# Mutations in a minibinder against a bacterial TIGR04076 family protein

A helical tryptophan, lying against a proline-rich loop, was the most distinctive residue of the site studied on this bacterial TIGR04076 family protein. A 92-residue minibinder covered it and the neighbouring surface, mainly with its third and fourth helices. All structures and binding effects described here came from computation, and none was measured.

Target sequence: MYELTVSVKKVMGECTACPPMKVGDYFTVNDGDIQIPEGGYVCLWALQSLIPVLTPKERKLAEEKADDWMWRVKHAQCPDPNGRVVFQIEQTGSVDPSEEKGHRGRGEVVDPDPEMSTLSEEHGTSEGQLVNLKIHVESVTGKCTSRMKPGAVFTLRSGRLYIPPGERMCLYALHAALPFLGAKQRTLEEGDWLKEDNRVLCPDPAGNVILRIERME

Starting binder: GIFDFYDDDENLAYIENLLGQGLDYVRGYRRFRRALRRFKRRRSLRNAFRVYLRAHQMVMNGFYDGVPSDDYEKLYQIYYKALRIYFFAYHR

Computed backbone of the complex, before any changes:
Amino acid sequence: MYELTVSVKKVMGECTACPPMKVGDYFTVNDGDIQIPEGGYVCLWALQSLIPVLTPKERKLAEEKADDWMWRVKHAQCPDPNGRVVFQIEQTGSVDPSEEKGHRGRGEVVDPDPEMSTLSEEHGTSEGQLVNLKIHVESVTGKCTSRMKPGAVFTLRSGRLYIPPGERMCLYALHAALPFLGAKQRTLEEGDWLKEDNRVLCPDPAGNVILRIERME
Amino acid sequence: GIFDFYDDDENLAYIENLLGQGLDYVRGYRRFRRALRRFKRRRSLRNAFRVYLRAHQMVMNGFYDGVPSDDYEKLYQIYYKALRIYFFAYHR
């Protein structure tokens, strides 16, 4: 059992996330599952830079294979040159299987979406008016190694990924869906492939997880 | 000029250099090259998205196919530069 912690190490400019990511913000990867502290989020663009670094690290930890120079990569950078946000990726000890998946980033109950309640009307407008997405775990077939369950829902709001407390998002399922999320948030015309095709298959054949991406117009 | 122009050309040059380092065996290489050519010809959001999408597929293929780690690093760097190209087009 292992835990990777991905944390903002430096912000060398002005981060464009809303609210901006700040030093110390973090999420974890536990046995291939992404968990976000209650009340937290992960910026979509940062996540896109991180996922392909995280997958080989997760595999190396899970399989206890010999040294791999990619394992030694400890930093990744957000693609936004304005913020120049640098993330650190650390193994933060072993995770006891019986331990609850709570996170160190929160010590109290906080409204998981206090700023989102003021932003809930950001649909179908210009730069700050991306449609929100719901990512549904539609089906799980077989012995999925992921801890995702049918009916679980994750949200993407203004480029921010939210995972409800107690829920997990499989790193590999997210990786498969990742390139389509930002594109599906934009204004799309009727008949556009991005608007009509709303399902993504997880690449892990053990569970054959299907994600359904819903635009909240 | 502004950094947006330099970043695309710098990102493209970096990608082309890495692609020339023995990656043509990687699944998705030819599709990525086609997307790159289309973007060079017309620098639209849709073509930037295709560059990112094909780079994403190529790095995923490299991971699942178990390519040598030196090649995986090159695929990731191509992916990251493609992600920046898409980021700039998306927010332009």

Each candidate carried one mutation and was compared with the parent, the best design up to that point.

## Y90->F

Binder Y90, near the end of helix 4, lay against the target's tryptophan, W45, and against G182 and R186. Its side chain was hydrogen-bonded to the G182 backbone, and its main chain to R186. With phenylalanine here, the candidate ranked lower and could not be placed reliably on the target. Since only the hydroxyl was removed, the bond to G182 probably helped to fix this end of the helix.

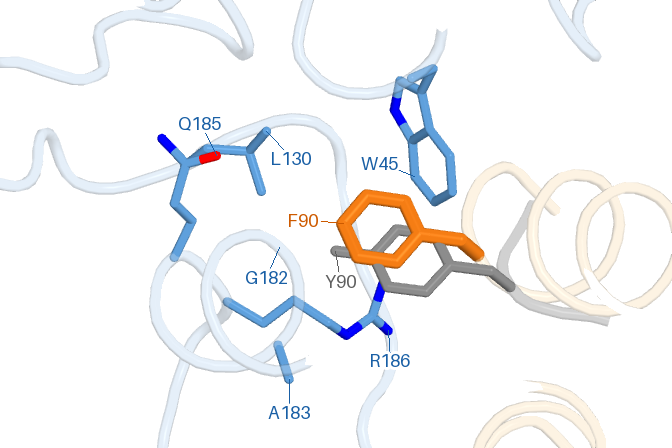
Y90->F beside target W45, G182 and R186, with the old side chain in gray, the new one in orange and target residues in blue. In every panel, a dashed line is a polar contact in that particular model; the discussion ignores those that don't recur across predictions.

## L83->I

Binder L83, on helix 4, sat among target W45, Q48, S49 and P79. The modelled interface deteriorated when it became isoleucine. The new residue no longer reached S49, and binder Y80 lost its hydrogen bond to the target Q77 backbone, although binder Y79 gained one to Q48. Isoleucine is as large as leucine but branches closer to the main chain, a shape that probably fitted this spot less well.

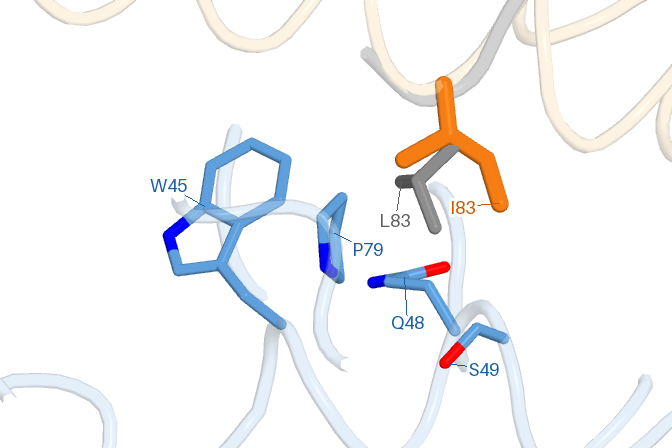
L83->I among target W45, Q48, S49 and P79.

## Y52->W

On helix 3, binder Y52 formed a hydrogen bond with target Q48 and rested on P179. The tryptophan candidate ranked far lower, and its position on the target was uncertain. The larger indole may have been hard to accommodate, and it could not have offered a polar group where the tyrosine hydroxyl had been.

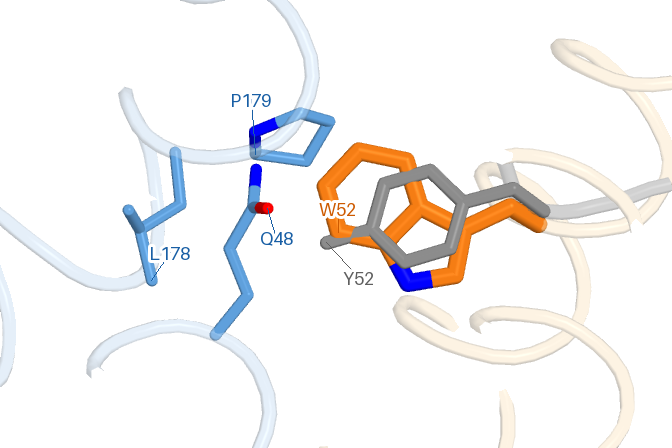
Y52->W near target Q48, L178 and P179.

## Y79->H

Binder Y79, on helix 4, contacted target Q48 and P52 and was hydrogen-bonded to the Q48 backbone. Histidine in its place ranked lower. The binder settled differently, and H79 touched only P52. The shorter side chain was probably unable to span the distance to Q48.

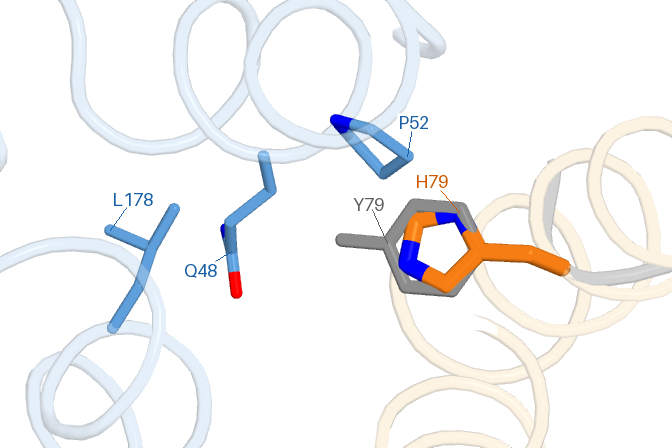
Y79->H near target Q48, P52 and L178.

## G62->A

Binder G62 lay in helix 3 and had no consistent contact with the target. Changing it to alanine improved the modelled interface, and this candidate became the parent. A62 made no consistent contact either, so the gain had no direct explanation at the interface. Alanine favors a helical backbone more than glycine does, and it may have steadied the segment carrying binder F63 and Y64, both of which met the target.

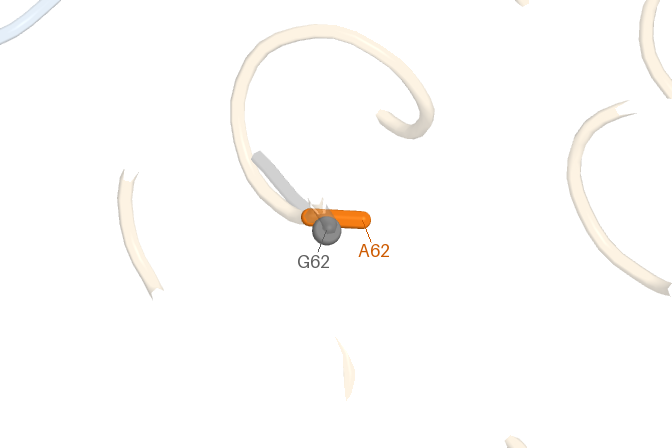
G62->A in the binder, with no target residue close enough to be drawn.

## R84->K

In the new parent, binder R84 on helix 4 leaned against P79 in the target's proline-rich loop. The lysine candidate ranked far lower. K84 only grazed P79, the binder moved, and binder Y72 lost contact with target W69. Positive charge alone was evidently insufficient, and weaker contact with the proline may have contributed, but these changes did not readily account for so large an effect.

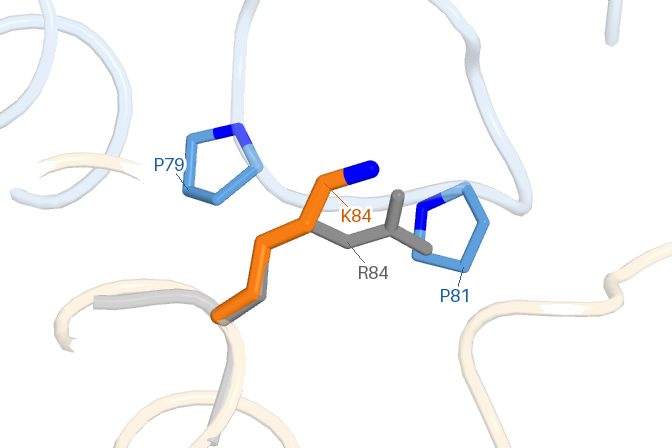
R84->K beside target P79 and P81.

## F87->A

The ring of binder F87, on helix 4, bridged target W45 and the loop residues P79, D80 and P81. Cutting it back to alanine made the modelled interface deteriorate sharply. A87 touched only W45 and P79, and the binder changed position. Binder F49, S69 and F88 also lost their contacts with target F180, W69 and P81, respectively. A methyl group probably left unfilled much of the space between the tryptophan and the loop.

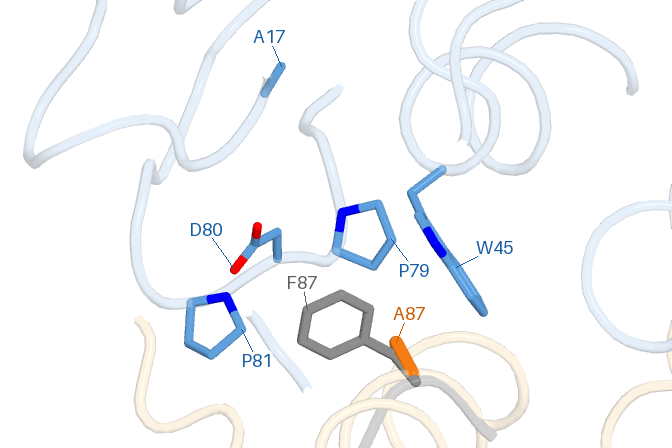
F87->A among target A17, W45, P79, D80 and P81.

## F88->M

The next binder residue, F88, touched only target P81. With methionine substituted, the candidate ranked lower. M88 kept that contact, and binder F5 now met target P79, D80 and P81, while binder S69 parted from target W69. An aromatic face may have suited the proline better than a flexible chain, though the contacts offered no clear explanation.

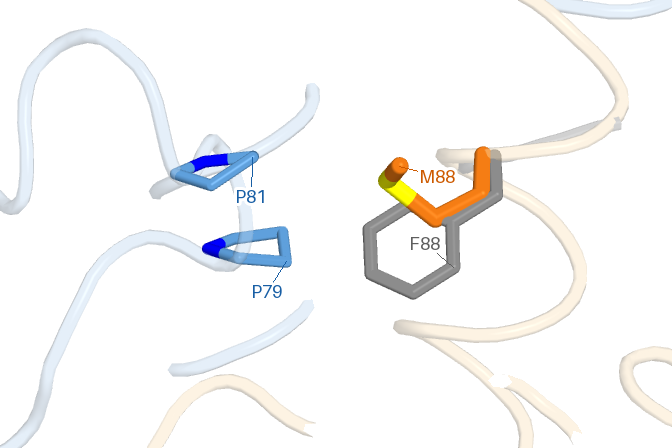
F88->M beside target P79 and P81.

## L83->T

This mutation put threonine in place of the binder leucine that contacted target W45, Q48, S49 and P79. The candidate ranked far below the parent, and no dependable bound arrangement emerged. Threonine shares the early branch of isoleucine but is also smaller and polar. Together, the two results suggested that this position needed both the shape and the nonpolar bulk of leucine.

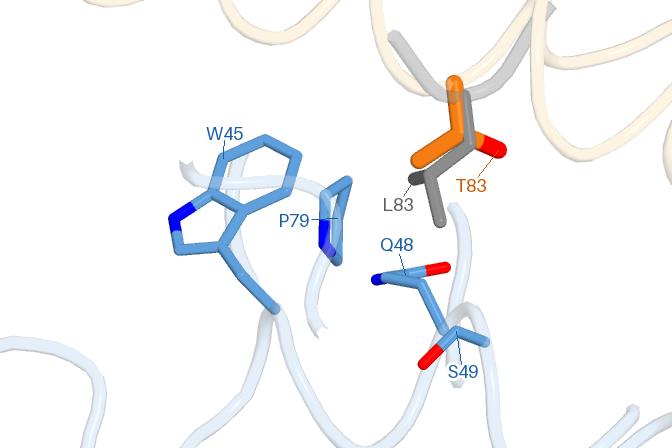
L83->T among target W45, Q48, S49 and P79.

## F87->I

Binder F87, which spanned target W45 and P79 through P81, was next replaced with isoleucine. A large deterioration of the modelled interface followed. I87 reached W45, P79 and D80 but not P81. Binder H91 lost target W45 and binder S69 lost target W69, while binder F3 and Y76 gained contacts with target P81 and W69, respectively. Hydrophobicity alone apparently could not replace the reach and flat face of the ring.

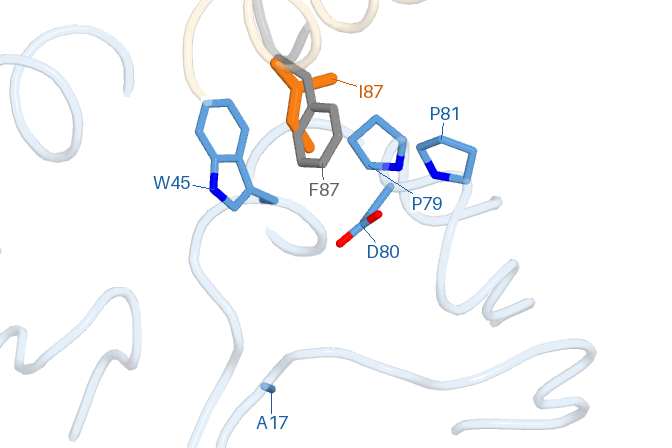
F87->I among target A17, W45, P79, D80 and P81.

## V59->L

Binder V59, on helix 3, contacted target P52. The leucine candidate ranked far higher and became the parent, with G62->A retained. L59 still touched only P52, but its surroundings changed. Binder F63 and Y64 reached G105 and G107 in a target loop, and binder Y76 met target W69. Binder H56 lost its hydrogen bond to the side chain of target H175, and binder S69 left target W69. Leucine is longer than valine and better suited to a helix, so it may have filled the space over P52 more fully and seated its aromatic neighbours better.

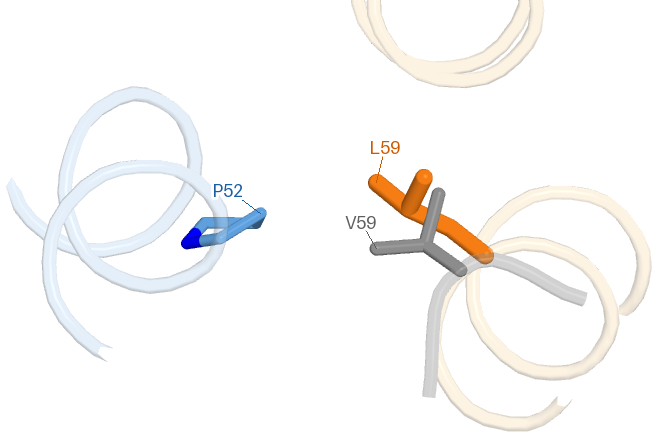
V59->L beside target P52.

## R84->Q

Binder R84, still resting on target P79, was changed to glutamine. The ranking was essentially unchanged, and the parent was kept. Q84 maintained the proline contact, and binder F87 and H91 both picked up target A17. A positive charge therefore seemed unnecessary here. Contact with P79 may have mattered more, since glutamine preserved it and lysine nearly lost it, although the two were tested in different parents.

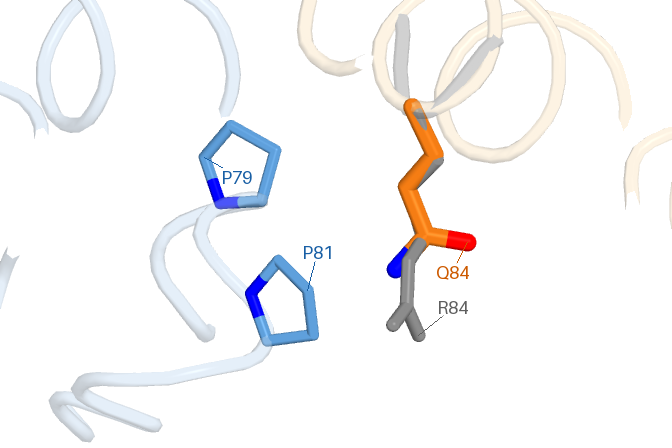
R84->Q beside target P79 and P81.

## F87->I in the V59->L/G62->A parent

Isoleucine was tried again in place of binder F87, whose ring still contacted target W45, P79, D80 and P81. This candidate ranked far lower than its parent. P81 was once more out of reach. Elsewhere, binder R31 lost a salt bridge with target D111, binder F49 lost target L194, and binder M60 exchanged target V109 for P203, while binder H56 regained its hydrogen bond to target H175. Every replacement at position 87 had lost the contact with P81, supporting the inference that a ring was needed to cover the loop.

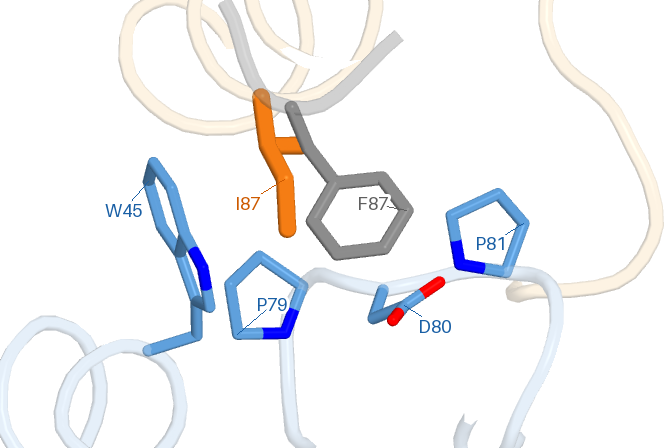
F87->I among target W45, P79, D80 and P81.

## R54->Q

In the parent, binder R54 on helix 3 formed a salt bridge with D113, in an acidic loop of the target. The modelled interface deteriorated with glutamine at this position. Q54 had no lasting target contact, and the binder was displaced. The salt bridge between binder R31 and target D111 also disappeared, binder F63 lost target G105, and binder M60 moved from target V109 to P203. The long, charged arginine had probably helped to hold this loop against the binder.

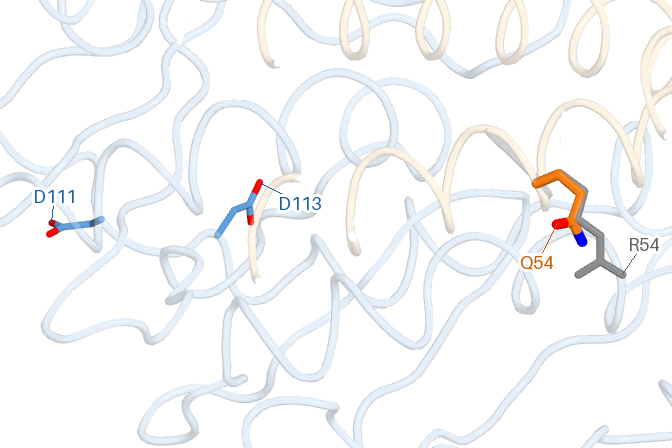
R54->Q near target D111 and D113.

## E73->P

Binder E73, in helix 4, lay against target W69 and formed a hydrogen bond with it. Proline here ranked far lower. P73 still touched W69, but the hydrogen bond was gone, and binder F49 lost contact with target L194. Proline has no side-chain acceptor and lacks the backbone NH used in helical hydrogen bonding, so both the missing bond and a distorted helix could have contributed.

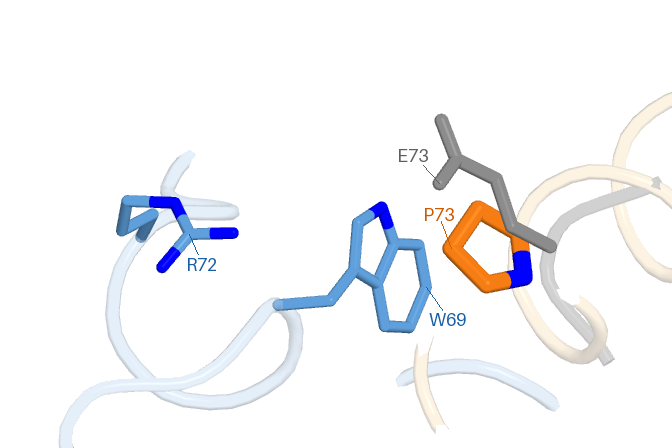
E73->P near target W69 and R72.

## Final design

The best design overall carried V59->L/G62->A. It ranked far higher than the starting binder, and its interface was predicted with confidence.

Final binder: GIFDFYDDDENLAYIENLLGQGLDYVRGYRRFRRALRRFKRRRSLRNAFRVYLRAHQMLMNAFYDGVPSDDYEKLYQIYYKALRIYFFAYHR

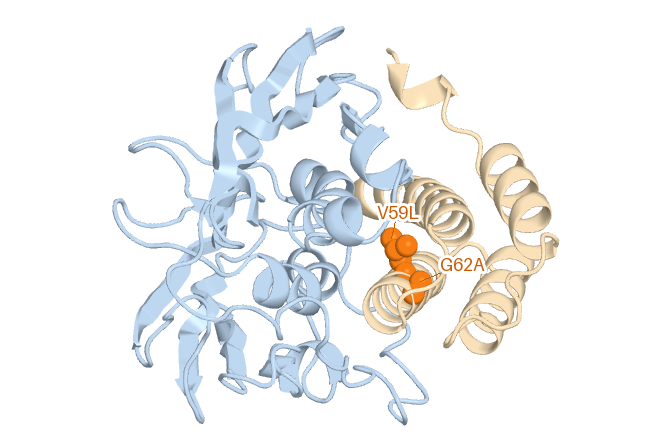
The final complex, with the target in pale blue, the binder in pale orange and the side chains that differ from the start as orange spheres.

## What the predictions favored against this target

Around target W45 and the P79–P81 loop, the predictions favored large, closely fitting side chains on binder helix 4: leucine at 83, phenylalanine at 87 and 88, and tyrosine at 90, with its hydroxyl able to reach the G182 backbone. Near target Q48, they favored tyrosines at binder 52 and 79, which combined ring contacts with hydrogen bonds. On helix 3, leucine at 59 over target P52 gave the largest predicted gain, and alanine was preferred to glycine at 62, away from the target.

Among the polar positions, the models favored arginine at binder 54 opposite target D113 and glutamate at 73 beside target W69, while 84 accepted arginine or glutamine. Binder F49, H56, M60, F63, Y64, Y72, Y76 and Y80 supplied much of the remaining interface but were not varied.

The changes to avoid, according to the predictions, were β-branched residues at binder 83, small or aliphatic ones at 87, methionine at 88, tryptophan at 52, histidine at 79, lysine at 84, proline at 73, and removal of the hydroxyl at 90 or the charge at 54.